Tuning an antibody Fv against a bacterial CENP-V/GFA domain protein

The target is a bacterial protein containing a CENP-V/GFA domain. The site is a stretch of strand surface bordered by loops and short helices, with both hydrophobic and charged side chains. Every structure and binding effect here comes from prediction, not measurement.

Target: MALLTHRGSCHCGAVRFEVDADLEAGTLRCNCSICRKTRAWLALVPADRFRLLAGEEMLADYRFGPGRIRHRFCRSCGVRPFGMSTDGRSVAVQITCLDDLSPEQLAALPIVYVDGANDRFDRPPALTSWL

Starting Fv: VH: EVQLVQSGAEVKKPGASVKVSCKASGYKFTDGNIYWVRQAPGQGLEWIGEINPETDYTNFNEKFKSRATLTVDTSTSTAYLELSSLRSEDTAVYYCARNYKRHYWGQGTLVTVSS VL: DIQMTQSPSSLSASVGDRVTITCKASQNVFGFLAWFQQKPGKAPKGLIYSATLLQSGVPSRFSGSGSGTDFTLTISSLQPEDFATYYCQQLFGYPFTFGQGTKVEIK

Here is the predicted structure of the unmutated complex.
């Protein structure tokens, strides 16, 4: 298992970042209301493993409910390349915003499914085929 | 430099409540959550819950959710744990801790529940 | 709840020995793991955060490794002041559970 530095961006390229992640250790898919709409596929990392390289001024925030996550999206192209916990501990990076992965590499990544719709991150939801 | 200083030991009877304070210094109080952990004599560590001092949102271990209240006073940089309906098995050292990247702990507060 | 299982529960070692303590999570906790040292009658002290990062002021003989479900704390050359109980804690899913602890005794 090894941490590798991955580079990512929004679609228009205005937002650019790096993340250190061991993607072979797992990636995350969740069925909660926001994840359903964003089609979230996440590399979940401690915040110290994430670095924003450009485009802070292009990022807008969306928060809802208890406000635990800042969902950060590019106000130009609308893509949400990552979200950040409001307590400062974690960043969730959209896997498909990573620019250094081939389709073959993406297809091989292990996925951990969580039942976020019921606030159960300790178990998968009953239905995962649409995630 | 980062310091969490807790209130002194408490002796309580079953059914009472206790309120433990945790005064923080050496950092911006709204940076990072304060969480609470207890350790019964000779036992391991048990996570009780946490509070975000900026938003006041709390998260609890379900075991304590009905009896525990977490609050903060940002004007004094102080966090509080209140535990009600005390039982003898609540006898423990109660710790506050700061969870922002690095982990810093208070000195602990012994709460003894005896009839 | 996510169960955190430490191995061994206790060990004895000599000064200068390499000591390895493992922590296994019942499910993926990614990189959200911390290690703590606790001496009798004292509060826990943070050693490692984010699975691999050494806290400021902690000797470089301590190191953390792992991701996902399997994590290791290593003491490269055990010193007399390292006699303590060591705990891991996951910080991925509520409640943020601890391992049962590993007591390190010096021969």

Binder residues are tagged HC (heavy chain) or LC (light chain) and numbered sequentially along each chain, not by an antibody scheme. Untagged residues belong to the target. Each step is compared with the working design, the best so far, which begins as the starting Fv.

The first step is HC T58I with LC G31D. HC Thr58 has no steady contact, and LC Gly31 grazes Pro46 and Arg49. Due to these swaps, the predicted interaction is undermined, so both are dropped. LC Asp31 packs against both residues and forms a salt bridge with Arg49, while HC Ile58 contacts nothing steadily. The new contacts look attractive and don't explain the loss.

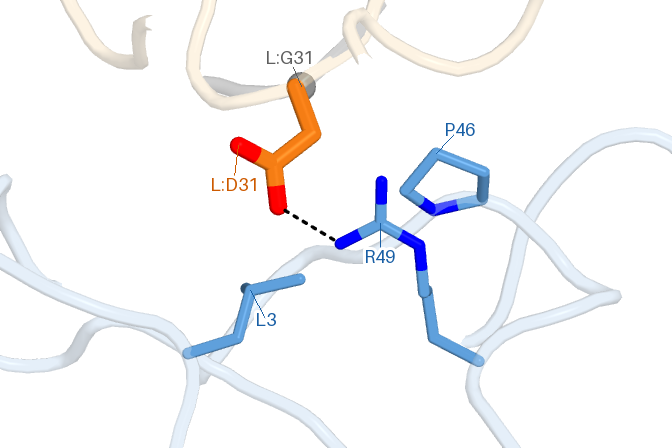
LC G31D near Leu3, Pro46 and Arg49, with the old side chain gray, the new one orange and target residues blue. The close-ups each come from a single predicted structure, whose polar contacts are dashed; the text counts only contacts that most of the models share.

Next is HC N52H with LC F30N. HC Asn52 brushes Thr86 and Asp87, while LC Phe30 lies against Gly26, Thr27, Leu28 and Val112. The computed verdict is strongly detrimental. HC His52 gains packing and a hydrogen bond to the Asp87 backbone, but LC Asn30 makes only glancing contacts, and the salt bridge from HC Glu50 to Arg89 disappears. A small amide probably cannot cover the hydrophobic patch as the ring does.

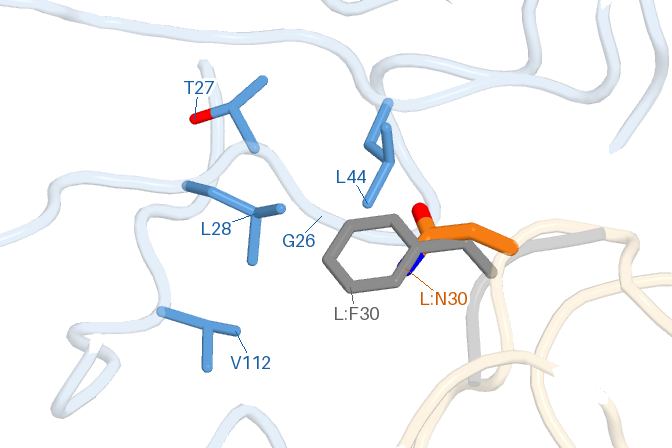
LC F30N beside Gly26, Thr27, Leu28 and Val112.

Then comes LC N28E/S50N. LC Asn28 hydrogen bonds to the Ala25 backbone and touches Val112. LC Ser50 sits against Pro46 and hydrogen bonds to Asp48 and, through backbone, to Arg49. Engineered into the working design, the pair is predicted to loosen binding sharply, with no reliable pose. Both original side chains are short and polar, so longer ones may spoil their hydrogen bond geometry.

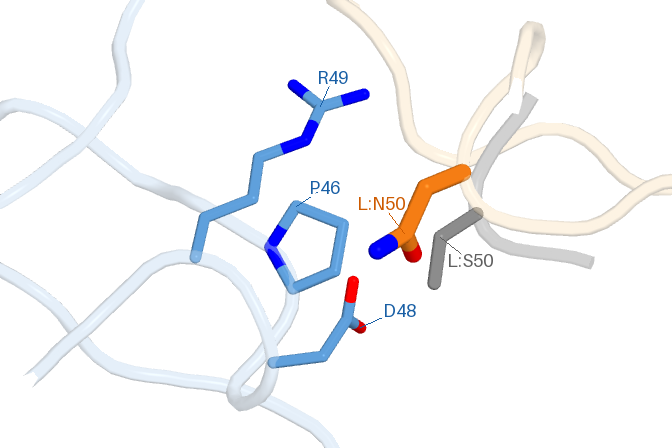
LC S50N overlaid on the working design's pose, near Pro46, Asp48 and Arg49.

The next step combines HC G32A/Y57D with LC L53R. HC Gly32 skims Asp87, HC Tyr57 rests on Pro66, and LC Leu53 rests on Asp48. With these swaps, the modelled interaction is reinforced, and all three join the working design. HC Asp57 forms a salt bridge with Arg68, LC Arg53 forms one with Asp48, and HC Ala32 has no steady contact. Complementary charge is the likely benefit, though the swaps' shares can't be separated.

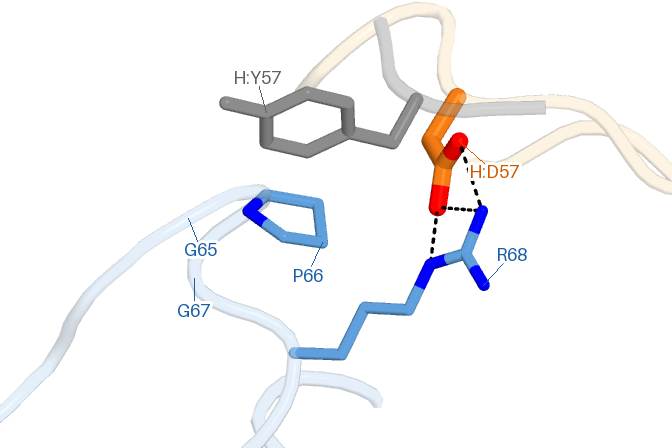
HC Y57D beside Pro66, Gly67 and Arg68.

Now take HC E50Q/K101H. HC Glu50 pairs with Arg89 while sitting close to the like-charged Asp87, and HC Lys101 just reaches Asp48. This variant comes out as highly detrimental to predicted binding. The pose shifts, and neither new residue holds a steady contact. Losing the Arg89 salt bridge plausibly costs more than relieving the repulsion gains, although the lysine's charge may matter too.

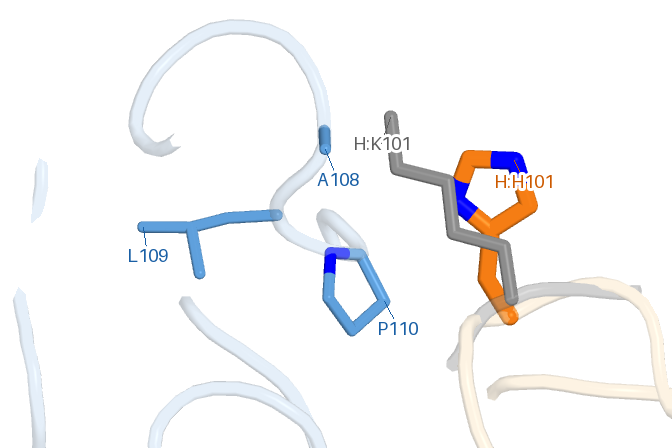
HC K101H near Ala108, Leu109 and Pro110, with the earlier binder overlaid on the variant's pose.

HC T58S comes with LC F32R. HC Thr58 only grazes Arg68, whereas LC Phe32 packs against Leu44, Val45, Pro46 and Ser90. Built into the working design, these swaps greatly weaken predicted binding, and the Fv finds no dependable placement. The likelier cause is the arginine, which replaces a flat hydrophobic ring with a flexible, charged group on a largely nonpolar surface.

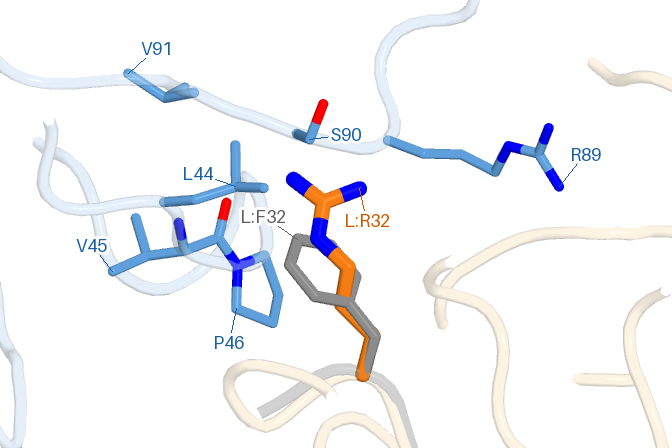
LC F32R overlaid on the working design's pose, near Leu44, Val45, Pro46 and Ser90.

Next, HC N52F is paired with LC G31A. HC Asn52 brushes Asp87, and LC Gly31 brushes Pro46 and Arg49. Due to the pair, the computed interaction is strengthened, and both swaps are kept. HC Phe52 lies against Thr86 and Asp87, and the methyl of LC Ala31 meets Pro46. Each turns a marginal contact into packing without adding charge, which may account for the gain.

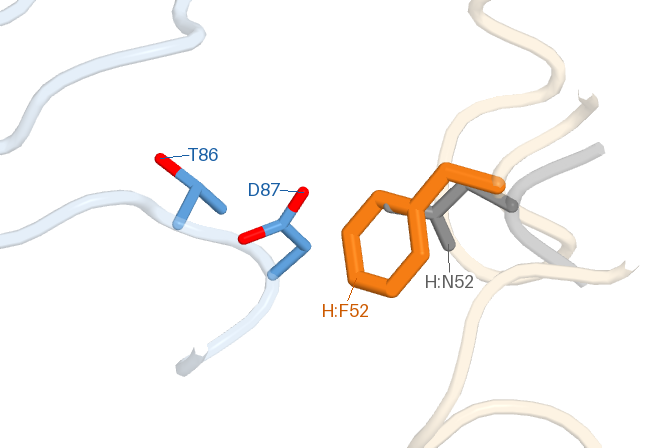
HC N52F beside Thr86 and Asp87.

The following step is LC F32V/S50E. LC Phe32 covers Leu44, Val45, Pro46 and Ser90, and LC Ser50 contacts Pro46 and Arg49. The predicted verdict is severely detrimental, with no trustworthy pose. Valine is hydrophobic but probably too small to span the ring's footprint, and the glutamate would bring negative charge near Asp48.

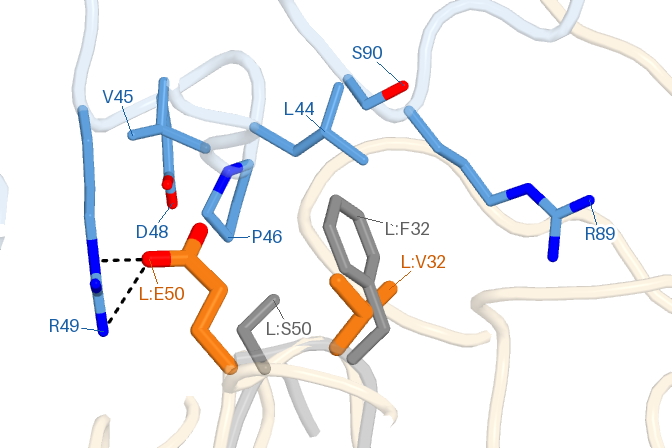
LC F32V/S50E near Leu44, Val45, Pro46, Asp48 and Arg49.

Then there is LC F30T/Y49H. LC Phe30 covers the patch around Leu28 and Val112, while LC Tyr49, in the framework, lightly touches Asp48. Introduced together, the swaps are expected to loosen binding drastically, and no convincing complex forms. As with asparagine earlier, a small polar residue at LC position 30 probably leaves the patch uncovered, though the histidine may contribute.

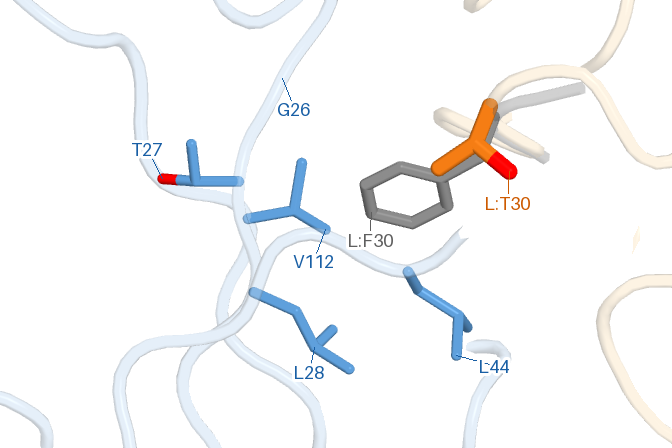
LC F30T overlaid on the working design's pose, near Gly26, Thr27, Leu28 and Val112.

HC D57E is tried with LC Y94F. HC Asp57 holds the salt bridge to Arg68, and LC Tyr94 skims Arg89. With these swaps, the predicted interaction is essentially undisturbed, and the working design stays as it is. HC Glu57 keeps the bridge and adds packing on Arg68, while LC Phe94 still only skims Arg89. Arg68 is long and flexible, so it can presumably meet either acid.

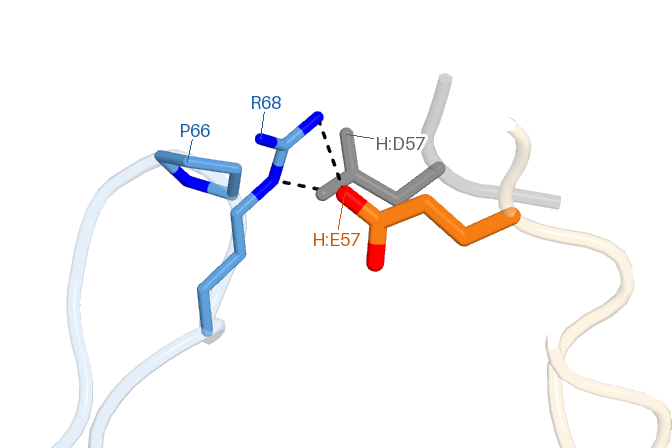
HC D57E beside Pro66 and Arg68.

Next up is LC F32N/Y49I. LC Phe32 sits on the surface from Leu44 to Pro46, and LC Tyr49 is at the edge of Asp48. In the modelling, this variant proves very detrimental and yields no credible pose. Charged, small hydrophobic and polar replacements of LC Phe32 now share this result. Each has a companion swap, but loss of the ring is the simplest common explanation.

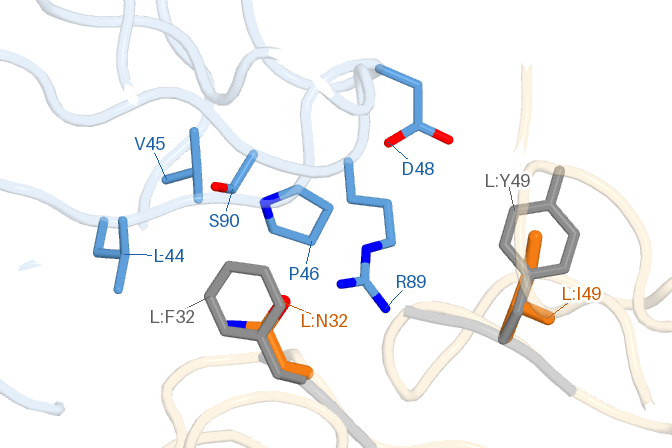
LC F32N/Y49I overlaid on the working design's pose, near Leu44, Val45, Pro46 and Asp48.

The next step is HC F52W/D57T/N59Y. HC Phe52 rests on Thr86 and Asp87, HC Asp57 pairs with Arg68, and HC Asn59 grazes that arginine. Engineered into the working design, the trio loosens predicted binding and is set aside. HC Trp52 keeps the same partners, and HC Tyr59 packs on and hydrogen bonds to Arg68, but HC Thr57 has no steady contact. The tyrosine's neutral contacts may not make up for the lost salt bridge.

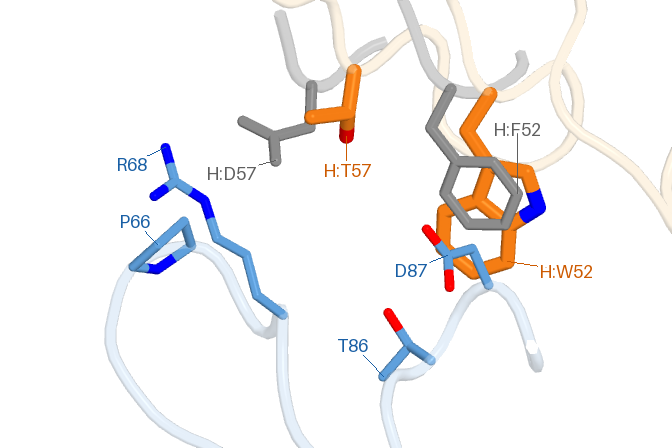
HC F52W/D57T near Pro66, Arg68, Thr86 and Asp87.

HC D57E returns, this time with LC A31I. HC Asp57 bridges to Arg68, and LC Ala31 touches Pro46. Due to these swaps, the modelled interaction is badly undermined. HC Glu57 behaves as before, while LC Ile31 reaches Leu3, Pro46 and Arg49. LC Arg53 ends up against the like-charged Arg49, and HC Asn99 loses its packing on Arg89. Since the glutamate appears tolerated, the isoleucine is the suspect. Together with the aspartate in the first step, it suggests little room at LC position 31.

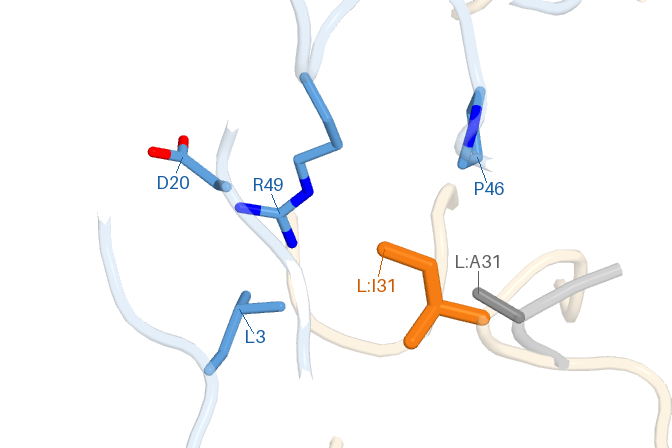
LC A31I among Leu3, Asp20, Pro46 and Arg49.

Now consider HC Y100N with LC N28D/S50I. HC Tyr100 packs on Gly88, LC Asn28 contacts the Ala25 backbone and Val112, and LC Ser50 contacts Pro46 and Arg49. The computed verdict is heavily detrimental, and the pose is uncertain. A lost ring, a lost hydrogen bond donor and extra bulk beside Pro46 could each be responsible.

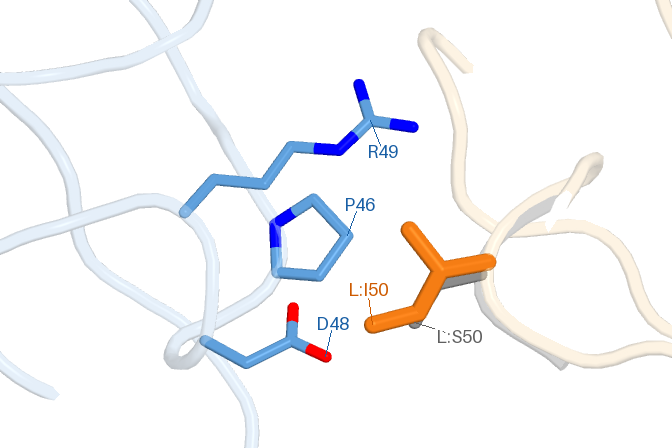
LC S50I overlaid on the working design's pose, near Pro46, Asp48 and Arg49.

HC N33I comes with LC G93L. HC Asn33 packs on Arg89, and LC Gly93 has no steady contact. Added to the working design, these swaps are predicted to tighten binding, and both are carried forward. HC Ile33 touches Asp87 as well as Arg89, and LC Leu93 reaches Phe121 and Asp122. The added nonpolar surface apparently outweighs the contacts lost elsewhere, which include the hydrogen bond from LC Gln27 to the Phe121 backbone.

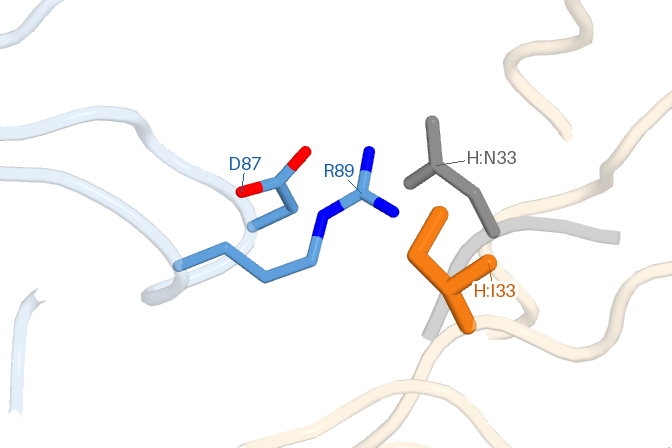
HC N33I beside Asp87 and Arg89.

Then comes HC F52N with LC S50E. HC Phe52 rests on Asp87, and LC Ser50 packs on Pro46 and hydrogen bonds to Asp48 and Arg49. With these swaps, the predicted interaction is weakened, so neither stays. HC Asn52 only brushes Asp87. LC Glu50 keeps the Pro46 and Arg49 contacts but trades the Asp48 hydrogen bond for a like-charge encounter, and both changes plausibly cost something. A pose survives here, hinting that F32V drives the earlier collapse of LC F32V/S50E, though the background differs.

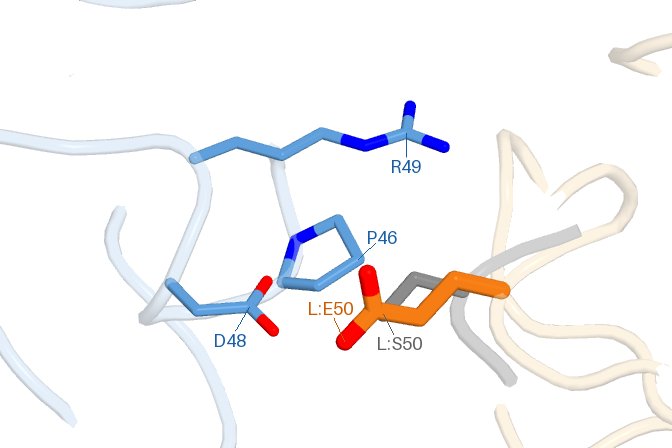
LC S50E beside Pro46, Asp48 and Arg49.

HC F52Y is combined with LC L93I/Y94N. HC Phe52 contacts Asp87, LC Leu93 contacts Phe121 and Asp122, and LC Tyr94 now hydrogen bonds to Arg89. The modelled verdict is inconsequential, so the working design stands. HC Tyr52 packs on Thr86 and Asp87, LC Ile93 keeps the leucine's partners, and LC Asn94 loses touch with Arg89. That hydrogen bond seems dispensable, unless small gains elsewhere offset it.

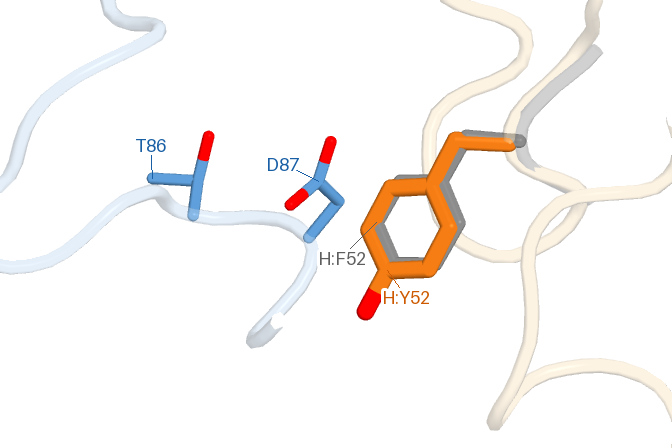
HC F52Y beside Thr86 and Asp87.

The best design overall carries HC G32A/N33I/N52F/Y57D and LC G31A/L53R/G93L. It is predicted to bind far better than the starting Fv, with a confidently modelled interface.

Final Fv: VH: EVQLVQSGAEVKKPGASVKVSCKASGYKFTDAIIYWVRQAPGQGLEWIGEIFPETDDTNFNEKFKSRATLTVDTSTSTAYLELSSLRSEDTAVYYCARNYKRHYWGQGTLVTVSS VL: DIQMTQSPSSLSASVGDRVTITCKASQNVFAFLAWFQQKPGKAPKGLIYSATRLQSGVPSRFSGSGSGTDFTLTISSLQPEDFATYYCQQLFLYPFTFGQGTKVEIK

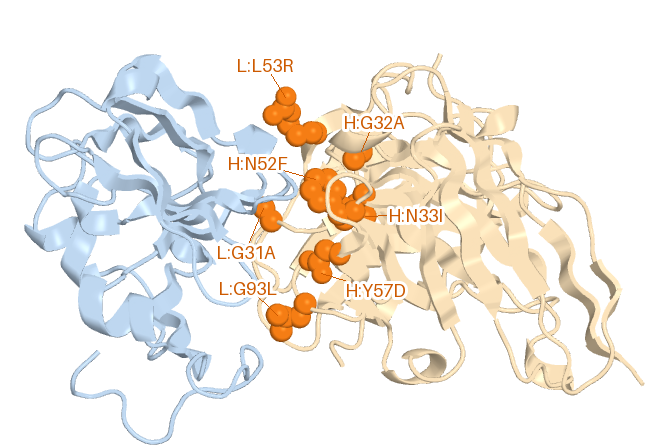
The final complex, with the target pale blue, the binder pale orange and side chains that differ from the start as orange spheres.

So what does this target want? The predictions favor two aromatic anchors: LC Phe30 over Gly26 and Leu28, and LC Phe32 over Leu44, Val45, Pro46 and Ser90. Between them, LC position 31 does best with something as small as alanine. Short polar residues, LC Asn28 and LC Ser50, suit the hydrogen bonds to Ala25 and Asp48.

Around that core, the predictions favor matched charges: HC Glu50 for Arg89, either acid at HC position 57 for Arg68, and LC Arg53 for Asp48. They also favor added packing, from HC Ile33 and a phenylalanine or tyrosine at HC position 52 against the Asp87 loop, and from leucine or isoleucine at LC position 93 against Phe121. LC position 94 looks tolerant.

Since every step changes several residues, these preferences are inferences. On that basis, avoid replacing either anchor ring, enlarging LC Ala31 or LC Ser50, putting an acid beside Asp48, or neutralizing the acids that face Arg68 and Arg89.